# Side-chain replacements in a minibinder against a YCII-related protein

The target is a YCII-related domain-containing protein from Candidatus Glassbacteria: MEKIEYAVILKPARENFIRTITTEESRAVEGHFEYFKMLFEKGALKYAGRCEDGYLGLAILECENEPEARALMAEDPAIASGVFEHTIKAWRTALVVERWS

The starting binder has 76 residues: GREAERLLREFREAMDTLEEELERGEEDPLDLMIPAFGYAHELVERIAAIDPELGAEVAEEFERRRDEIVDATFNN

This is the structural model for those sequences.
């Protein structure tokens, strides 16, 4: 089956997040890191990164369709708890480099 | 009491460790800060539940140290 790429934009749901983070929010973000690592190891997550200051994160998923992308993101503890807001859009990779290999 | 003093030592050790890890510069600052700030926040709440006056003092220390760490990390 052909897979489609989806861009996921992630942002903290509130201002001054790092300076005011609570224990529960921290746990949700830690769960998000573990979940993204798991998706990456399974090949569903092609890229993940964020602004250095945490303003915004970007991930590229590879899935069969948009309902699958939404289902995968719904399992993210930070998204499920409302700590991160997210937007999902079908994505077209136009340019990418390969590392020295 | 003894429990509140133990939690205060844990809080200070956690903050000291975070500062040391950030100085080494080997890991992403947010990956270090987020779990450490969450843990420190929990310790402050537990101290305050036992000894509200001490809890208020430690909360002020936490806010000061957290702001200093964030400023040093992102205002360079």
């Amino acid at each position: 089956m052909e897979k489609i790429e989806y861009a996921v934009i992630l942002k903290p749901a509130r201002e001054n997040f790092i300076r005011t983070i609570t224990t529960e929010e921290s746990r949700a973000v830690e769960g998000h890191f573990e979940y993204f690592k798991m998706l990456f190891e399974k090949g569903a997550l092609k890229y993940a990164g964020r602004c250095e200051d945490g303003y915004l994160g970007l991930a590229i998923l590879e899935c069969e369709n948009e309902p699958e992308a939404r289902a995968l993101m719904a399992e993210d503890p930070a998204i499920a708890s409302g700590v991160f807001e997210h937007t999902i859009k079908a994505w077209r990779t136009a340019l990418v480099v390969e590392r020295w290999s | 009491g003894r429990e509140a003093e133990r939690l205060l030592r844990e809080f200070r050790e956690a903050m000291d460790t975070l500062e040391e890890e950030l100085e080494r510069g080997e890991e992403d600052p947010l990956d270090l800060m987020i779990p450490a700030f969450g843990y420190a926040h929990e310790l402050v709440e537990r101290i305050a539940a036992i000894d509200p006056e001490l809890g208020a003092e430690v909360a002020e220390e936490f806010e000061r140290r957290r702001d200093e760490i964030v400023d040093a990390t992102f205002n360079n």

The target's site combines a mostly helical stretch, Ile18 to Phe33, with Arg50 on a strand and the loop from Glu52 to Gly54. The binder faces it with its second and third helices. All structures and binding effects here are computed, not measured.

Each candidate modifies the reference, the best design so far. Replaced residues always belong to the binder, and the partners they contact to the target.

## Candidate 1

Methionine goes in place of Asp28, a loop residue salt-bridged to Arg50, and glutamine in place of His41, which packs against Thr22 and hydrogen-bonds to Thr23. Predicted binding drops sharply. Met28 finds no steady partner and Gln41 only grazes Thr23, so losing either polar anchor could be responsible.

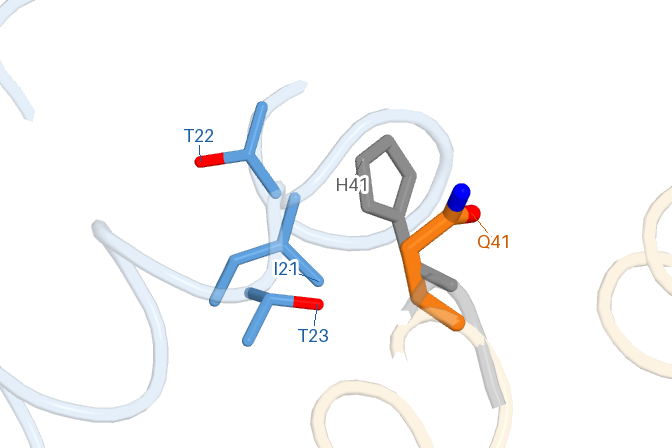
Glutamine in place of His41 near Ile21, Thr22 and Thr23, with the old side chain gray, the new orange and target residues blue. Only one of the repeated predictions is pictured each time, with dashes for its possible hydrogen bonds; some don't hold up in repeat predictions, and the text doesn't count them.

## Candidate 2

On helix 2, methionine replaces Leu30, which rests against Ile18, Arg50 and Asp53, and lysine replaces Met33, which brushes Ile18. The binder appears to fall far short of the reference. The model cannot place it reliably; a charge beside the nonpolar Ile18 is one possible cause.

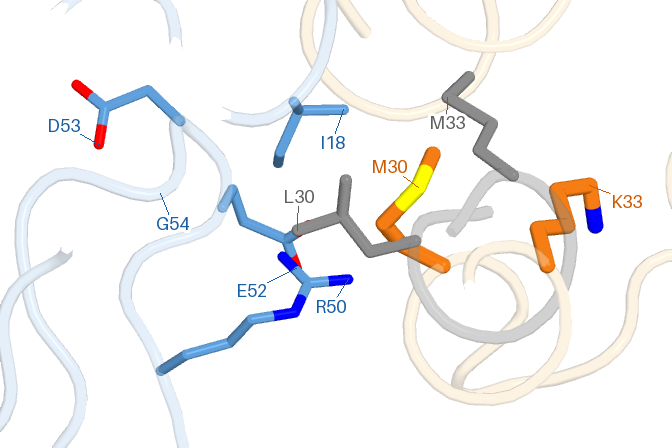
Methionine at 30 and lysine at 33, near the target's Ile18, Arg50 and Asp53.

## Candidate 3

Leucine goes in place of Ile34, which nestles among Ile18, Ile21, Ser26 and Val29. Glutamate replaces Arg66 on helix 3, a hydrogen-bond partner of Arg19's backbone. According to the model, binding decreases greatly, and the pose is uncertain. Leucine branches differently and may fit poorly, while glutamate cannot donate arginine's hydrogen bond.

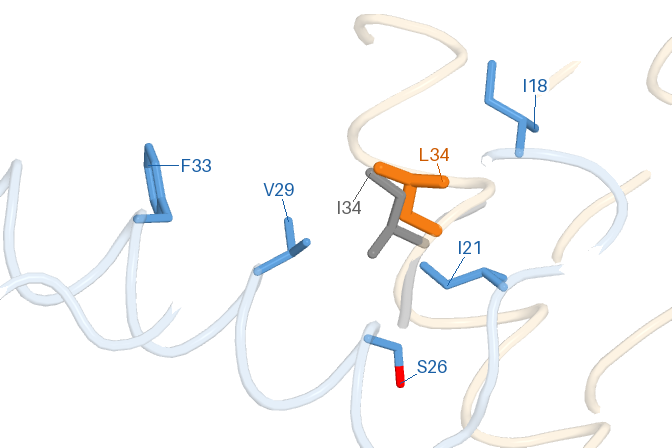
Leucine in place of Ile34, among Ile18, Ile21, Ser26 and Val29.

## Candidate 4

Tryptophan replaces Ile34, and histidine replaces Phe37; both originals touch Ile18 and Ile21. Aspartate replaces Glu42, which contacts Thr23 and Arg27, and asparagine replaces Asp67, a charge partner of Arg19. These changes should make binding much weaker. No dependable pose emerges, though crowding and added polarity at the hydrophobic patch are plausible causes.

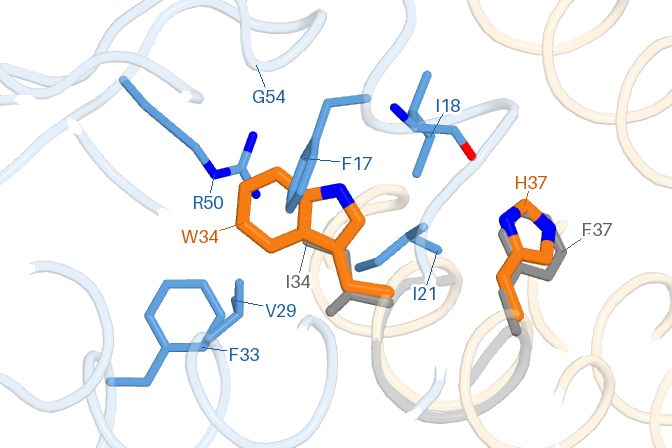
Tryptophan at 34 and histidine at 37, near the target's Ile18, Ile21 and Val29.

## Candidate 5

Lysine goes in place of Pro35, which lies against the target's Glu30, and valine in place of Phe37. Tyrosines replace Arg66 and Asp67, both partners of Arg19. Modelled binding falls steeply, with no trustworthy placement. Valine may cover the target's isoleucines less well, and the tyrosines may disrupt the polar bonds to Arg19.

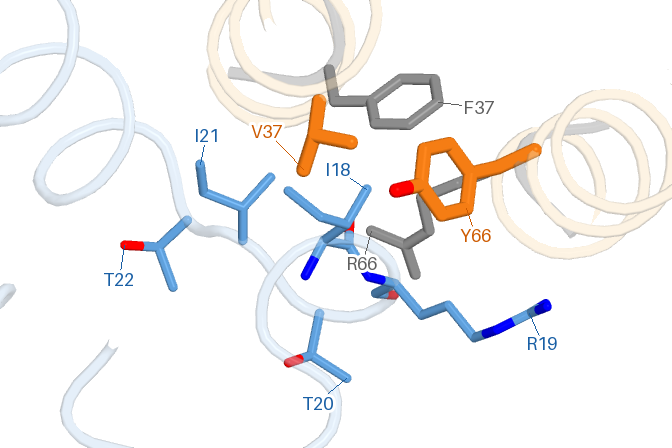
Tyrosine at 66 and valine at 37, overlaid on the reference pose beside target residues Ile18 to Thr22.

## Candidate 6

Lysine replaces Pro35, next to the target's Glu30, and aspartate replaces Glu42, which contacts Thr23 and salt-bridges to Arg27. The binder is predicted to outbind the reference and becomes the new one.

Lys35 still packs against Glu30, and Asp42 keeps Thr23 but gives up Arg27. The target's Ile18 gains the binder's Met33 and Val70 as contacts while losing Ile34. Removing proline may steady helix 2, though neither replacement is tested alone.

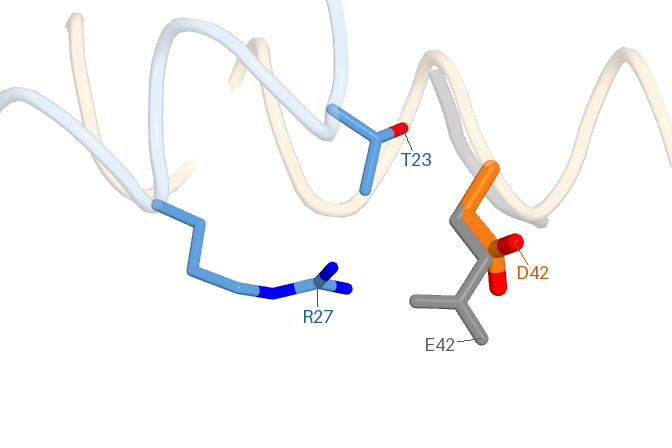
Aspartate in place of Glu42, with Thr23 and Arg27.

## Candidate 7

Arginines go in place of the binder's Glu5 and Glu23 on helix 1, with leucine for Phe62 and tyrosine for Asn75 on helix 3. None of the originals steadily touches the target. According to the model, binding increases, and all four are carried forward.

Only Tyr75 reaches the target, packing against Asp53 and hydrogen-bonding to it. The binder's Ile34 also regains Ile18 and picks up Phe33. The gain cannot be assigned to one replacement.

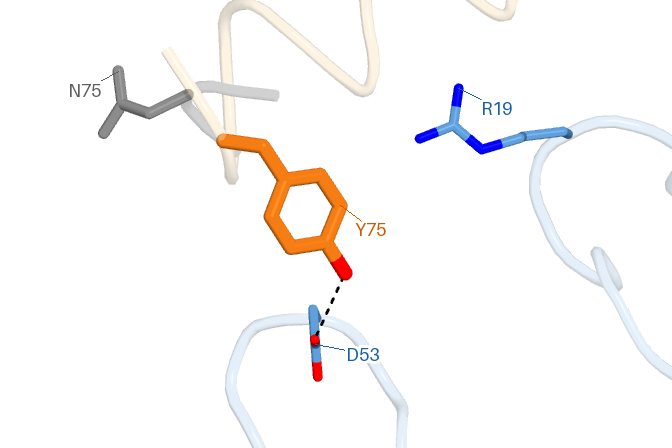
Tyrosine in place of Asn75, with Arg19 and Asp53.

## Candidate 8

Isoleucine replaces Leu30, which touches Ile18, Arg50 and Asp53, and arginine replaces His41, the partner of Thr22 and Thr23. Binding is expected to be much weaker. Ile30 retains only Arg50, and Arg41 scarcely reaches Thr23. Both positions seem sensitive to side-chain shape.

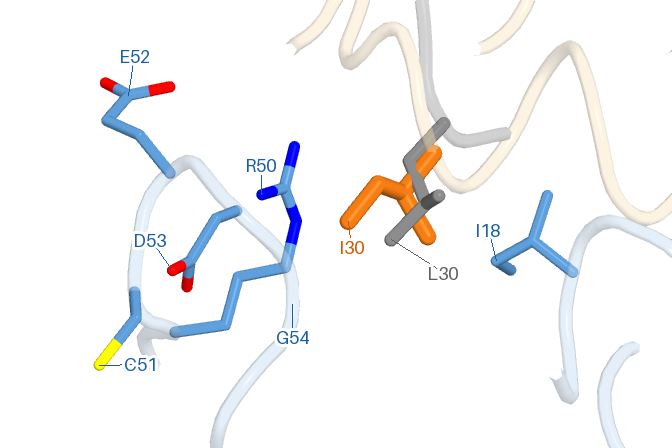
Isoleucine in place of Leu30, near Ile18, Arg50 and Asp53.

## Candidate 9

Arginine goes in place of Lys35, beside the target's Glu30, and asparagine in place of Tyr75, the partner of Asp53. Predicted binding holds about steady, so the reference stays. Arg35 keeps the Glu30 contact, Asn75 loses Asp53, and the binder's Asp31 regains a starting salt bridge to Arg50. Either Tyr75 contributes little or the other changes offset its loss.

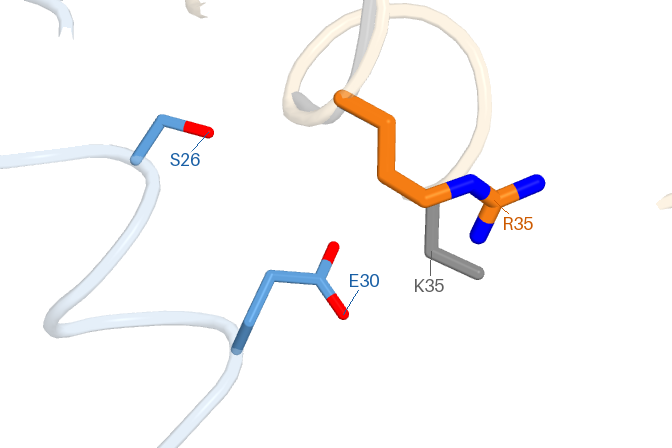
Arginine in place of Lys35, with the target's Ser26 and Glu30.

## Candidate 10

Asparagine replaces Arg66, now hydrogen-bonded to the backbones of Arg19 and Ile21, and glutamine replaces Val70, which leans on Arg19. The binder appears to underperform the reference badly, and its position is uncertain. Asparagine is probably too short to span those backbone groups, and glutamine makes a nonpolar contact polar.

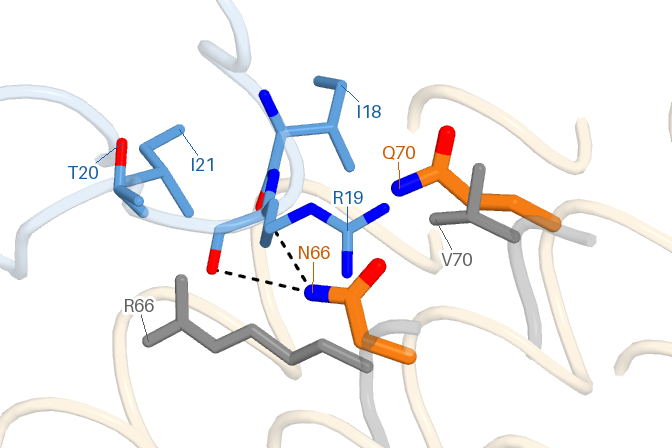
Asparagine at 66 and glutamine at 70, beside target residues Ile18 to Ile21.

## Candidate 11

Tryptophan goes in place of His41, at Thr22 and Thr23, and tyrosine in place of Arg66, which runs along Arg19 to Ile21. The model predicts a large decrease in binding and settles on no reliable pose. Bulky rings probably cannot reproduce the original hydrogen-bond geometry.

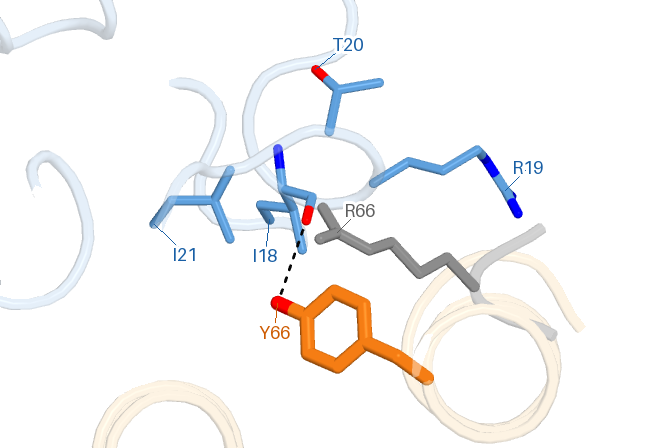
Tyrosine in place of Arg66, beside Ile18, Arg19, Thr20 and Ile21.

## Candidate 12

Lysine replaces Leu30, amid Ile18, Arg50 and Asp53, and tyrosine replaces Phe37, against Ile18 and Ile21. This should weaken binding greatly, and the pose is again unresolved. Lysine may be repelled by Arg50, or tyrosine's hydroxyl may sit badly among nonpolar groups.

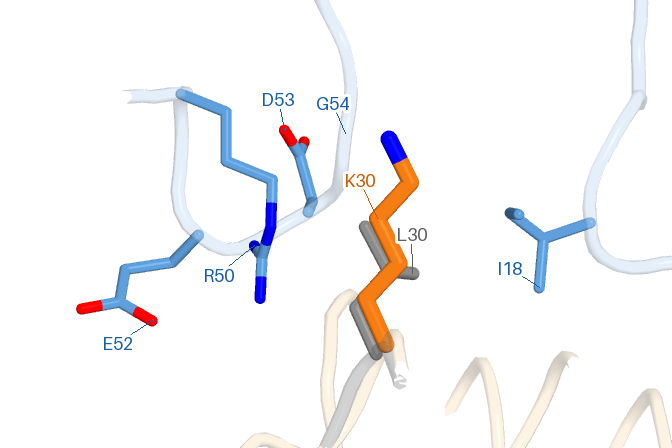
Lysine in place of Leu30, overlaid on the reference pose near Ile18, Arg50 and Asp53.

## Candidate 13

Leucine goes in place of Lys35, against the target's Glu30, and glutamine in place of Glu45, which has no steady partner. Binding rises in the model, making this the reference.

Leu35 keeps the Glu30 contact, Gln45 grazes Thr23, and the binder's Asp31 again pairs with Arg50. Position 35 seems not to need a positive charge; leucine may simply pack well and favor the helix, though Gln45 could share the credit.

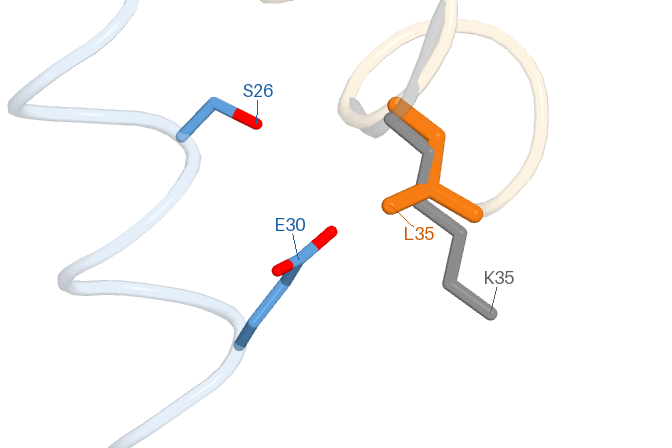
Leucine in place of Lys35, with the target's Ser26 and Glu30.

## Candidate 14

Threonine replaces Asp31, the charge partner of Arg50, and isoleucine replaces Val70, which rests on Arg19. The binder appears to bind far less well than the reference. Thr31 touches the target's Phe33 instead, and Ile70 adds Ile18. The extra packing may not repay the lost salt bridge, or isoleucine may itself crowd the interface.

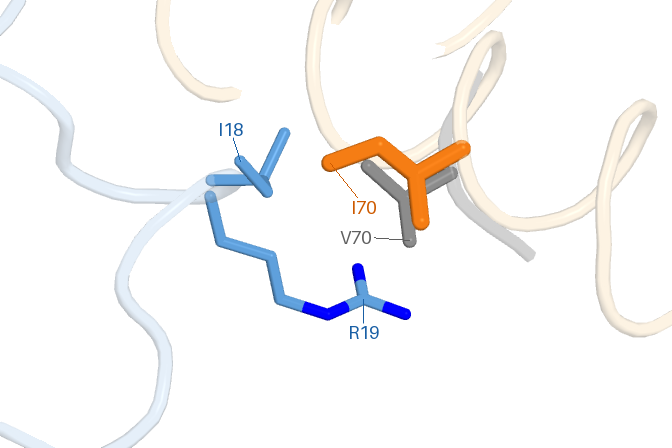
Isoleucine in place of Val70, with Ile18 and Arg19.

## Candidate 15

Arginine goes in place of His41, the partner of Thr22 and Thr23, and isoleucine again replaces Val70, beside Arg19. According to the model, binding decreases sharply. Arg41 abandons Thr23 for the backbones of Thr20 and Ile21, Ile70 again reaches Ile18, and the binder's Asp31 loses Arg50. The binder may have shifted in response to either replacement.

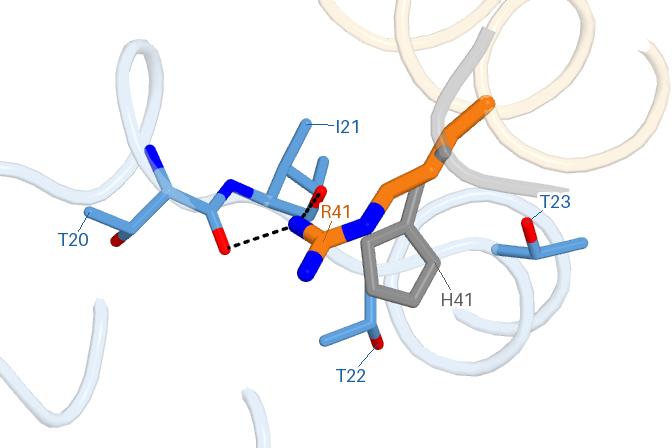
Arginine in place of His41, beside Thr20, Ile21, Thr22 and Thr23.

## Candidate 16

Glycine replaces Phe37, which covers Ile18 and Ile21, and serine replaces Asp42, at Thr23. Binding should be far weaker. Gly37 hardly meets Ile21, and Ser42 touches Thr23 without the former backbone hydrogen bond. The binder's Asp31 and His41 also lose polar bonds. Glycine probably leaves a cavity and loosens the helix.

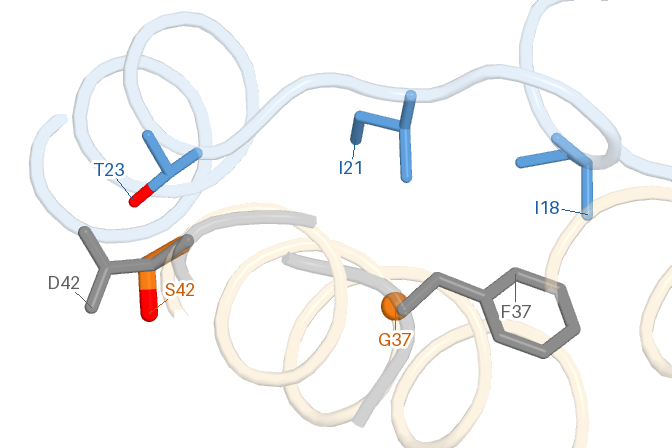
Glycine at 37 and serine at 42, with the target's Ile18, Ile21 and Thr23.

## Candidate 17

Aspartate replaces Leu30, leucine replaces Ile34 and glutamine replaces Phe37, all originally touching Ile18. Alanine replaces Leu35, against the target's Glu30. Predicted binding drops heavily, and the model cannot seat the binder with confidence. Much of helix 2's hydrophobic face is gone, a likely cause.

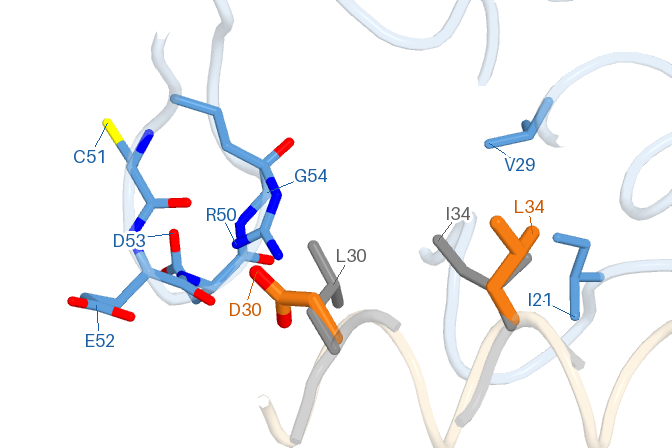
Leucine at 34 and aspartate at 30, overlaid on the reference pose near the target's Ile21, Val29, Arg50 and Asp53.

## The final design

Candidate 13 is the best overall, with a confidently modelled interface and far better predicted binding than the start: GREARRLLREFREAMDTLEEELRRGEEDPLDLMILAFGYAHDLVQRIAAIDPELGAEVAEELERRRDEIVDATFYN

It carries Arg5, Arg23, Leu35, Asp42, Gln45, Leu62 and Tyr75.

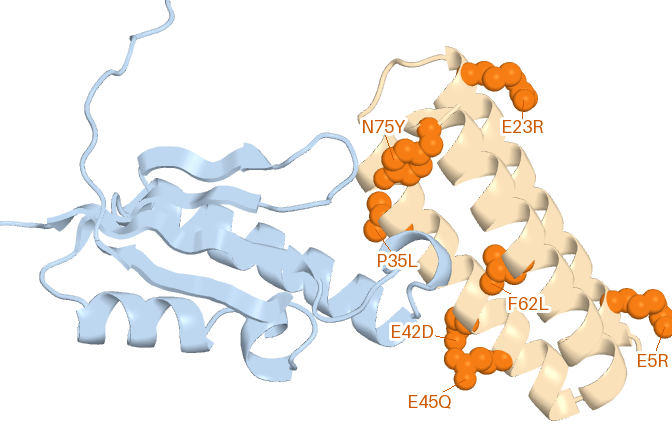
The final complex, with the target pale blue, the binder pale orange and side chains that differ from the start as orange spheres.

## What this target wants

The predictions favor a closely fitted hydrophobic face on helix 2, with the binder's Leu30, Ile34 and Phe37 meeting the target's Ile18 and the latter two covering Ile21. Polar anchors surround it: the binder's Asp28 and Asp31 pair with Arg50, and His41 hydrogen-bonds to Thr23. On helix 3, Arg66 supplies a long hydrogen-bond donor to the target's backbone, while Asp67, Asp71 and the small, nonpolar Val70 hold Arg19.

The edges look more permissive. Binder position 35 accepts lysine, arginine or leucine, position 42 accepts aspartate, and Tyr75 offers a possibly dispensable bond to Asp53.

The predictions argue against adding polarity to the hydrophobic face, reshaping it even conservatively, removing the acids facing Arg50, or replacing His41, Arg66 or Val70. Because replacements always came in groups, each single-position preference remains an inference.